# Editing a helical minibinder against a helix-turn-helix regulator

The starting design is a 74-residue minibinder with two helices, and the model cannot place it reliably on its target, a helix-turn-helix transcriptional regulator from the Terrabacteria group. All structures and binding outcomes here come from computation, and none has been measured.

Target sequence: MNNKKLLGQRIKELRKKSNLTQEKLAELIDIETGSLSGIESGRHFPSLPTLEKIALKLNIEMKALFEFNHLVNIDSMKKNIIKNIDKLGDNEIKFIYKFFEDFKE

Starting design: DEEEEDEEEDEELEERFEIFISLYVLMARIFRRMLKGAGGDRRAVLRMKWEQFNESFSQMIERFMRRRERRRRR

In silico complex, binder last:
């Protein structure tokens, strides 16, 4: 399962918790309902301005959009990371390393 | 302007982004476990560090999105 689908499922979950239809949320963030449907189904990743509007209108912080641990098969995620870790660039590796250094205590 | 080369770079960027997001989800899970086990002052320190980490995450997302948009607009 790719992360565009996980993000889409998370957005749909949060929208439903706010008792909003796709049509109503699309209206609130000023995009076409079809575009929101594509985002929720994982067909494409939303633009940064769209993500910001979603967070604002759902009254959540941006990071909440990426809190989809409960939607993830963690074993499948681990396998994908191990298989593809060598594809990460220097900045991504430094980012990961800094996390473990900062939280090591 | 070679479409074949551009398509290969787009696929590589998508794969890197996918892996990067997966790693963030894993790190968020680790953070939650550390926070559960921490008391008092340690929790406050962990929250501050996580907030700083999330700012870096947002900057990396923005950088990635701008690279994708720039290439698609050619």
């Amino acid at each position: 399962m790719n992360n565009k689908k996980l993000l889409g499922q998370r957005i749909k979950e949060l929208r439903k918790k706010s008792n909003l239809t796709q049509e109503k949320l699309a209206e609130l963030i000023d995009i076409e309902t079809g575009s929101l449907s594509g985002i929720e189904s994982g067909r494409h990743f939303p633009s940064l301005p769209t993500l910001e509007k979603i967070a604002l209108k759902l009254n959540i912080e941006m990071k909440a959009l990426f809190e989809f641990n409960h939607l993830v098969n963690i074993d499948s995620m681990k396998k994908n990371i191990i298989k593809n870790i060598d594809k990460l660039g220097d900045n991504e590796i430094k980012f990961i390393y800094k996390f473990f250094e900062d939280f090591k205590e | 302007d070679e479409e074949e080369e551009d398509e290969e770079e787009d696929e590589e960027l998508e794969e890197r982004f996918e892996i990067f997001i997966s790693l963030y989800v894993l790190m968020a899970r680790i953070f939650r476990r550390m926070l559960k086990g921490a008391g008092g002052d340690r929790r406050a320190v962990l929250r501050m560090k996580w907030e700083q980490f999330n700012e870096s995450f947002s900057q990396m997302i923005e950088r990635f999105m701008r690279r994708r948009e720039r290439r698609r607009r050619r």

Each mutant is built from, and compared with, the template, meaning the best design so far. Edits always refer to binder positions.

## The binder's two helices

F20L+V25A+R42Y+F53K is a poorer predicted binder than the start. It shrinks two hydrophobic side chains on helix 1, while helix 2 trades a charge for a ring and a ring for a charge. Neither design has a reliable placement, so contacts cannot explain the drop.

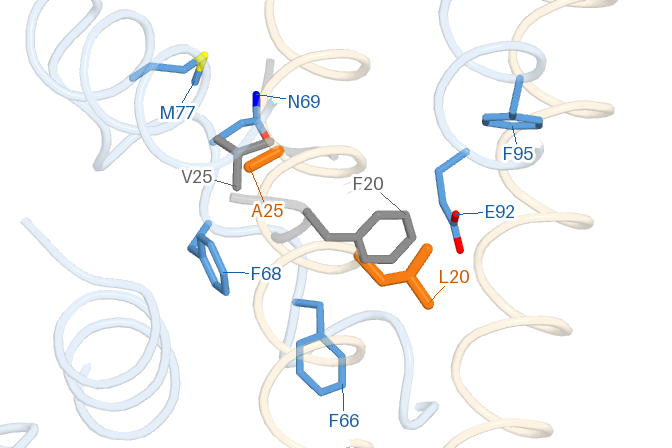
V25A and F20L near target Phe66, Phe68 and Phe95, with old side chains in gray, new ones in orange and target residues in blue. Dashes in these pictures mark polar contacts in a single prediction; only those that persist from model to model count as bonds in the text.

R16H+R29S+M34W leaves predicted binding about the same. Replacing two arginines and adding a bulky ring on helix 1 does not settle the binder on the target, and the start remains the template.

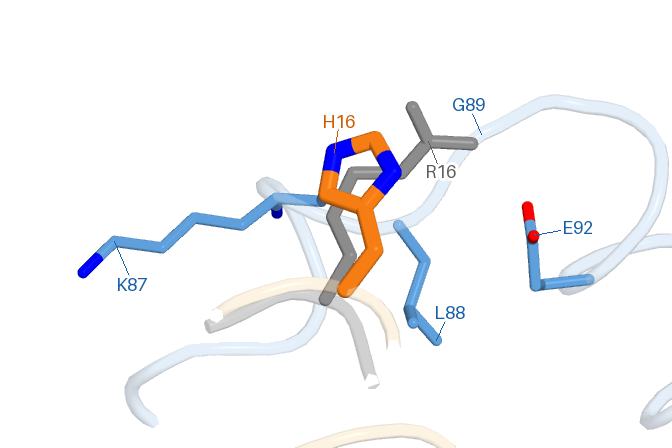
R16H with target Lys87, Leu88 and Glu92.

F53R+S56D is likewise an equivalent predicted binder and is not kept. With these charges on helix 2, the placement is still uncertain.

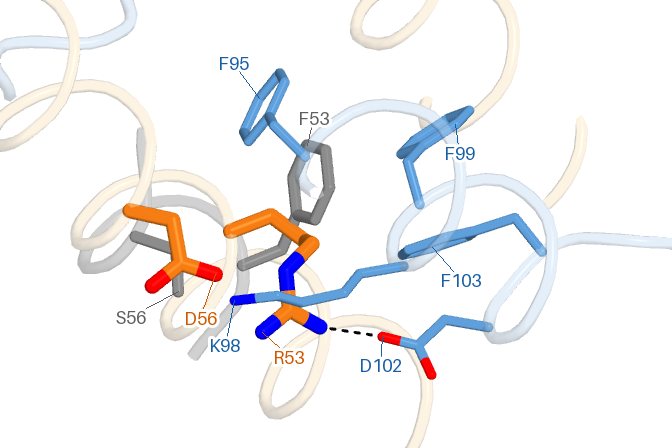
F53R and S56D with target Phe95, Lys98, Phe99 and Asp102.

E18D+M27F+I30Y is a better predicted binder and becomes the template. A defined interface now appears along helix 1. Binder Phe27 nestles among target Phe95, Ile96, Phe99 and Phe100, binder Tyr30 rests against target Phe99, and binder Asp18 hydrogen-bonds to target Asn3. Broad aromatic rings plausibly suit this phenylalanine-rich surface, though the edits' contributions cannot be separated.

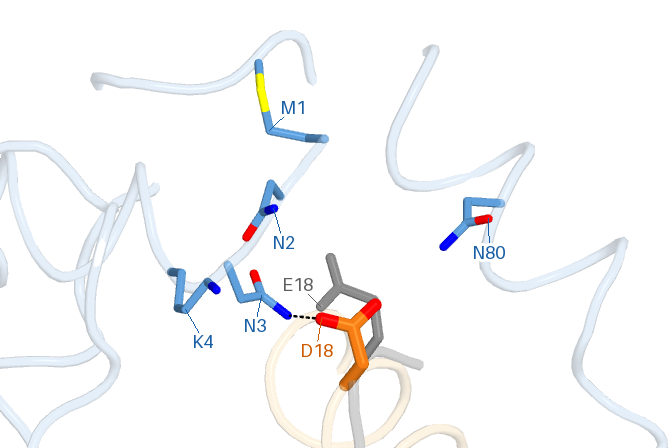
E18D with target Met1, Asn3 and Asn80.

With L23I+A28S+M34L, predicted binding is essentially unchanged, and the template stays. Binder Ile23 meets target Ile81 and Ile96 as the leucine did, Leu34 takes over the methionine's contact with target Phe103, and position 28 stays clear of the target. The hydrophobic swaps seem tolerated. A new salt bridge from binder Arg32 to target Glu67 brings no evident net gain.

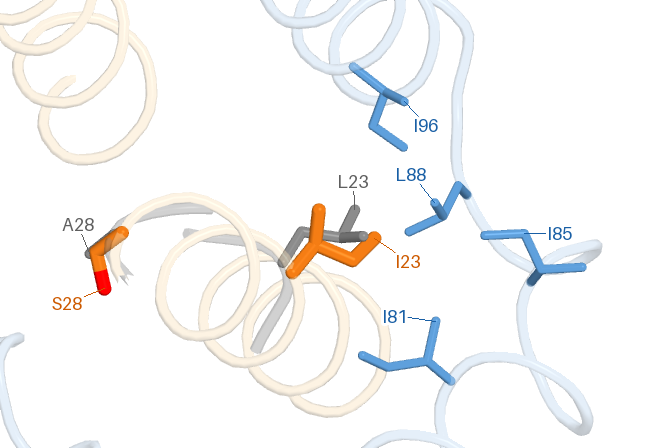
L23I and A28S, with target Ile81, Leu88 and Ile96.

## Around target Leu48, Phe66 and Glu92

R16M+R42M+F57Y is a poorer predicted binder, with no dependable placement. In the template, binder Arg16 forms a salt bridge with target Glu92, which methionine cannot do, while Arg42 only grazes target Glu105. Binder Phe57 lies against target Lys63, Phe66 and Phe95, where an added hydroxyl may be awkward to bury.

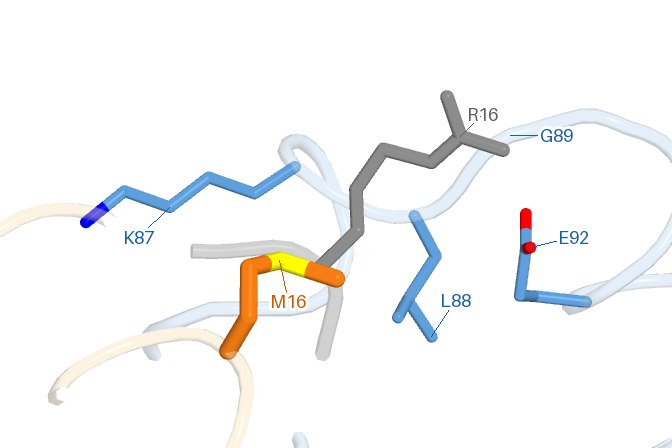
R16M with target Lys87, Leu88 and Glu92.

L46N+M65I+E69R gives a far poorer predicted binder, and the defined interface disappears. All three edits lie on helix 2. Binder Leu46 had covered target Phe103, Met65 had reached target Phe45, Ser47, Leu48 and Leu51, and Glu69 had hydrogen-bonded to the target's Leu48 backbone. A polar residue at 46, branching close to the backbone at 65 and charge reversal at 69 could each do harm.

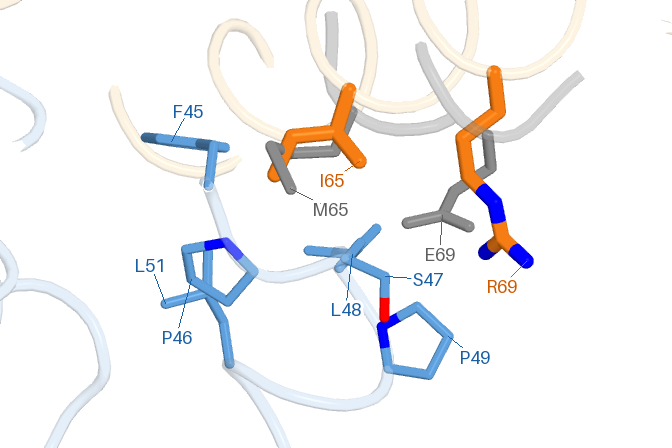
M65I and E69R with target Phe45, Ser47, Leu48 and Leu51.

Y24H+R29K is also a poorer predicted binder, again without a settled position. Binder Tyr24 had leaned on target Phe66, and Arg29 on target Asn69 and Ile74. Both replacements are smaller and may cover these surfaces less well.

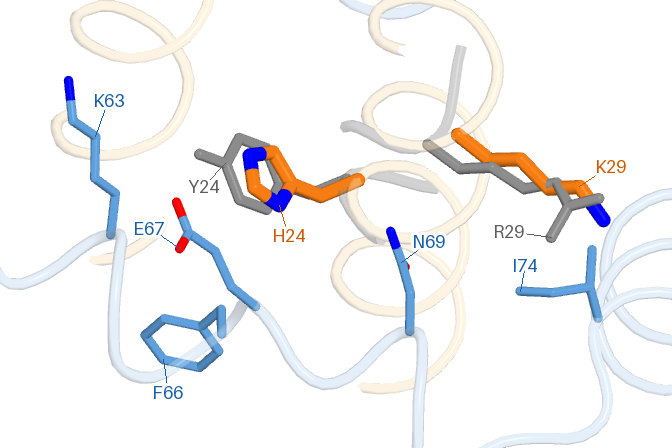
R29K and Y24H with target Phe66, Asn69 and Ile74.

I61L alone makes a better predicted binder and is carried forward. Both side chains touch target Phe66, but leucine favors a helix more than isoleucine and may seat helix 2 more comfortably. Binder Phe53 and Ser56 now reach target Lys98, and Met60 reaches target Phe95. Binder Glu62 no longer sits close to the like-charged target Glu52, although Glu69 gives up its hydrogen bond to target Leu48.

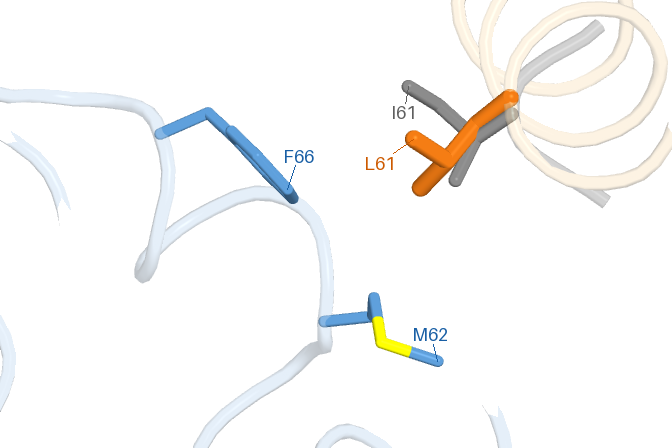
I61L with target Met62 and Phe66.

## Around target Phe95 and Phe103

F20A+M60R+R63Q+E69I is a far poorer predicted binder that the model cannot place reliably. Binder Phe20 and Met60 both lay against target Phe95, with Met60 also touching target Asn91 and Glu92. Removing one's ring and charging the other probably spoils this hydrophobic contact. Binder Arg63 and Glu69 had only brushed the target.

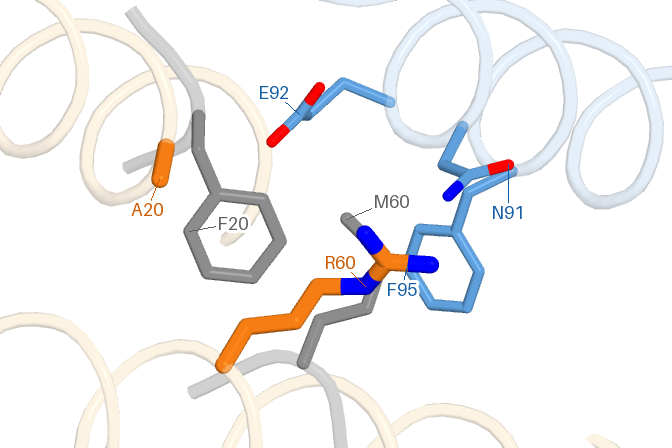
M60R and F20A with target Asn91, Glu92 and Phe95.

Predicted binding also falls steeply with F20W+F31D+L46E+E51K, and the placement becomes uncertain. Binder Phe31 and Leu46 had enclosed target Phe103, and carboxylates are unlikely partners for that ring. Tryptophan at 20 may also crowd target Phe95. Binder Glu51 had no lasting target contact.

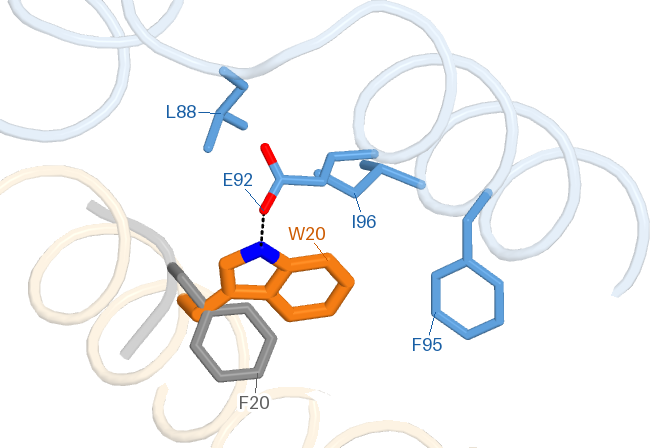
F20W with target Leu88, Glu92, Phe95 and Ile96.

S22N+F53R+M65L is a poorer predicted binder, although it stays docked. Binder Arg53 gains a salt bridge to target Asp102 and still meets Phe99, but loses the phenylalanine's contacts with target Phe95, Lys98 and Phe103. Binder Asn22 keeps the serine's contacts and adds a hydrogen bond to target Asn80, while Leu65 exchanges target Ser47 for Met62. The lost aromatic packing at 53 is a plausible cost, and the template stays.

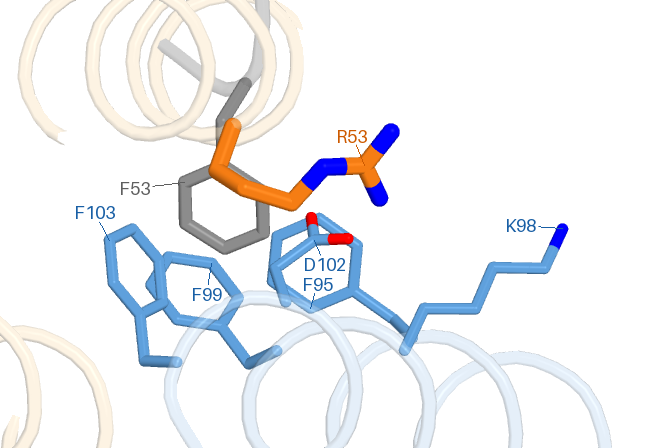
F53R with target Phe95, Phe99, Asp102 and Phe103.

V25T+M34E+R63Y produces a far poorer predicted binder with no reliable docking. Glutamate at 34 puts another charge where the binder touched target Phe103. Threonine adds polarity where binder Val25 met target Phe68, Asn69 and Met77, and tyrosine replaces an arginine that only skimmed target Asn91. The charge at 34 is a likely suspect, but it is not isolated.

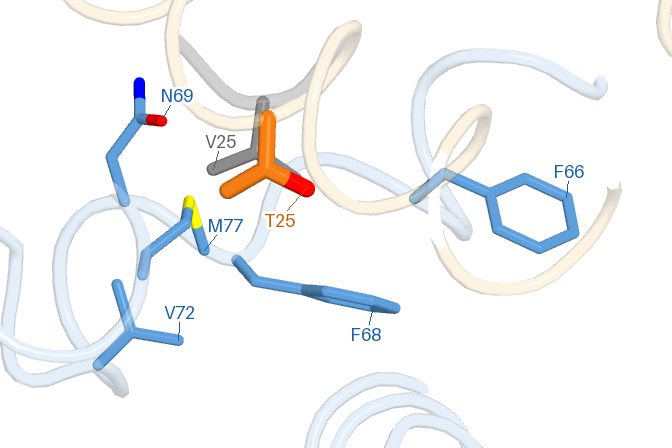
V25T with target Phe68, Asn69 and Met77.

## Helix 1 beside target Asn80 and Asn84

E15L+I19T+L23I+V25N is a better predicted binder and becomes the template. Binder Asn25 hydrogen-bonds to the backbone of target Phe66, Phe68 and Asn69, where valine offered only nonpolar contact. An amide can both donate and accept hydrogen bonds, which may suit this stretch of backbone. Binder Thr19 keeps the isoleucine's contacts with target Asn84 and Leu88, and Ile23 additionally reaches target Phe95. Leu15 only grazes target Asn84, giving up the glutamate's salt bridge to target Lys87. Elsewhere, binder Arg29 gains a hydrogen bond to the target's Asn69 backbone, and Ser22 one to target Asn80. The gain belongs to the whole set.

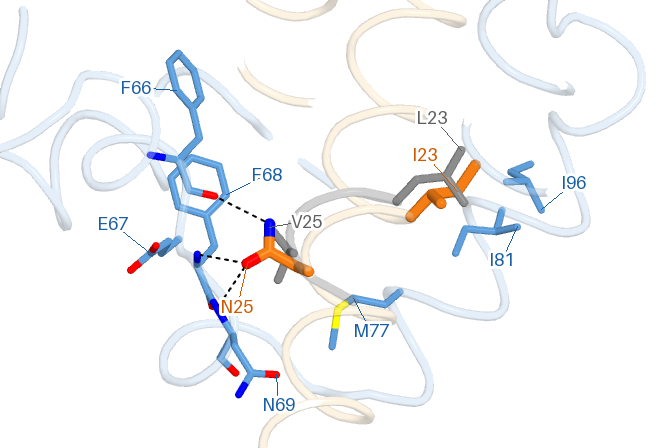
V25N and L23I with target Phe66, Phe68, Asn69, Ile81 and Ile96.

T19D+E69R is a far poorer predicted binder, and its position on the target is no longer defined. Binder Thr19 sat against target Asn84 and Leu88, where a charge may be costly to bury. Binder Glu69 only lightly touched target Ser47, Leu48 and Pro49, so its contacts say little about the effect of reversing its charge.

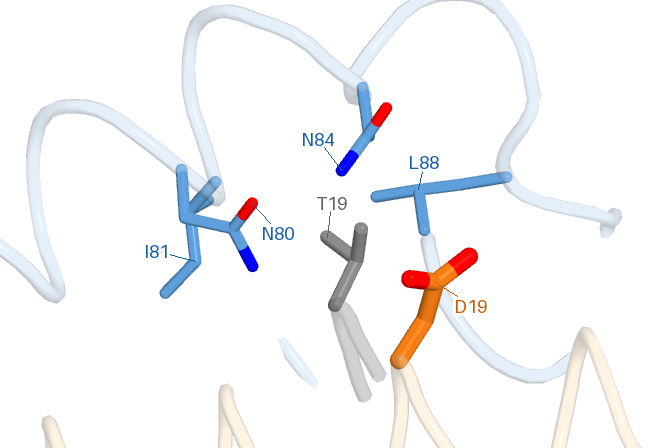
T19D with target Asn80, Ile81, Asn84 and Leu88.

D18N+F64N+E69Q remains docked but is a far poorer predicted binder. Binder Asn18 still hydrogen-bonds to target Asn3, and Gln69 stays at the margin. Asn64 only brushes target Glu92, which the phenylalanine had pressed against. Binder Phe27 also loses target Phe95, and Phe53 and Ser56 lose target Lys98. Looser packing may contribute, though these shifts hardly explain so large a drop.

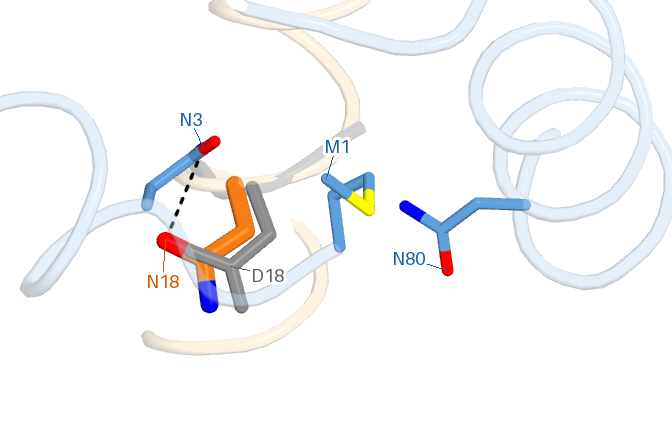
D18N with target Met1, Asn3 and Asn80.

E12D+S22N yields a better predicted binder and is adopted. Binder Asn22 hydrogen-bonds to target Asn80 and touches Ile81, just as serine did. In the loop before helix 1, Asp12 only grazes target Lys87, where glutamate formed a salt bridge. These contacts do not account for the gain, but S22N is evidently not harmful in every combination.

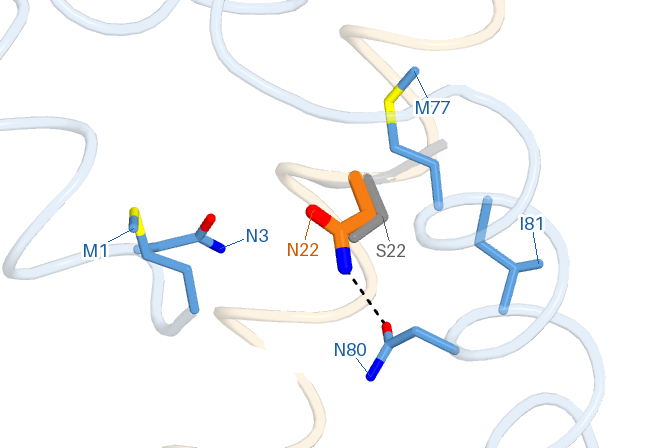
S22N with target Asn3, Asn80 and Ile81.

## Around target Leu48 and Asn69

E51K+N54Q+M65L is a better predicted binder and becomes the template. Binder Gln54 keeps the asparagine's contact with target Lys63 and, being longer, hydrogen-bonds to target Glu67. Binder Leu65 retains target Leu48 and Leu51 while trading Phe45 for Met62 and Phe66, a hydrophobic pocket that should suit leucine. Lys51 makes no lasting contact. Binder Glu69 regains its hydrogen bond to the target's Leu48 backbone, and Glu3 gains one to target Asn91. E51K and M65L each appeared in a poorer mutant before, so the accompanying edits or the template probably matter.

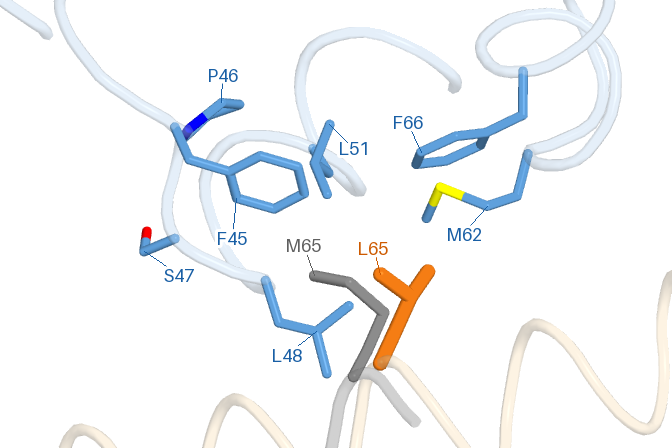
M65L with target Leu48, Leu51, Met62 and Phe66.

R29M is a comparable predicted binder and is not kept. Binder Arg29 hydrogen-bonds to target Asn69 and to the backbone of Asn69 and Val72, while touching Ile74. Methionine forfeits those bonds but lies against target Ile74 and Met77, so hydrophobic contact may compensate.

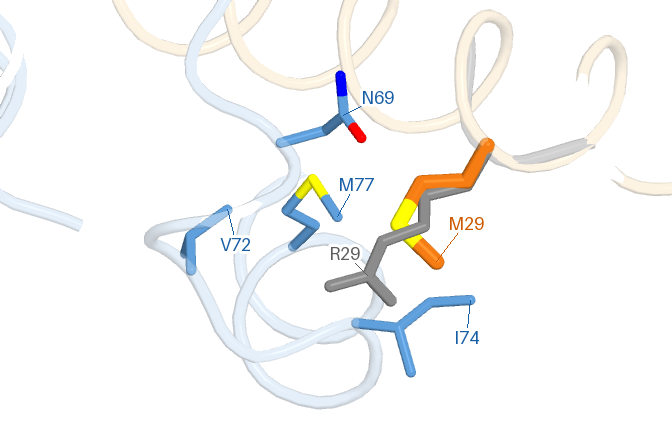
R29M with target Asn69, Val72, Ile74 and Met77.

## What this target wants from a binder

The best design is the template that emerges from E51K+N54Q+M65L. It is a far better predicted binder than the start, with a confidently modelled interface.

Final design: DEEEEDEEEDEDLELRFDTFINIYNLFARYFRRMLKGAGGDRRAVLRMKWKQFQESFSQMLERFLRRRERRRRR

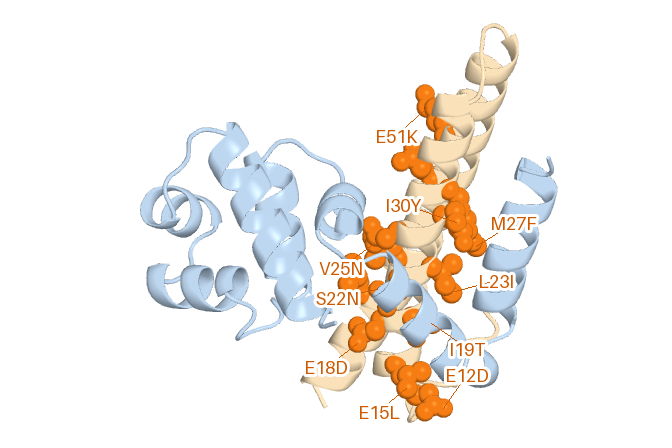
The whole final complex, with the target in pale blue, the binder in pale orange and side chains that differ from the start as orange spheres.

The predictions favor aromatic and aliphatic cover for the target's C-terminal helix. Binder Phe20, Ile23, Phe27, Tyr30, Trp50, Phe53, Phe57 and Met60 together cover target Phe95, Ile96, Phe99 and Phe100, while Met34 and Leu46 meet target Phe103. The patch around target Leu48, Leu51, Met62 and Phe66 takes leucines at binder positions 61 and 65. Only I61L improves the prediction as a lone edit, so the other preferences are inferred from combinations.

Polar side chains are favored where they find specific partners: binder Asn25 with the backbone of target Phe66, Phe68 and Asn69, Thr19 and Asn22 with target Asn80, Asp18 with target Asn3, Gln54 with target Glu67, and Arg16 with target Glu92. Position 29 accepts arginine or methionine.

The predictions disfavor combinations that put charges against target Phe95, Phe103 or Leu88, or that remove the rings at binder positions 20, 53 and 64 from a docked design. Every mutant replacing binder Glu69 is a far poorer predicted binder, so keeping it is prudent, although it is never changed alone.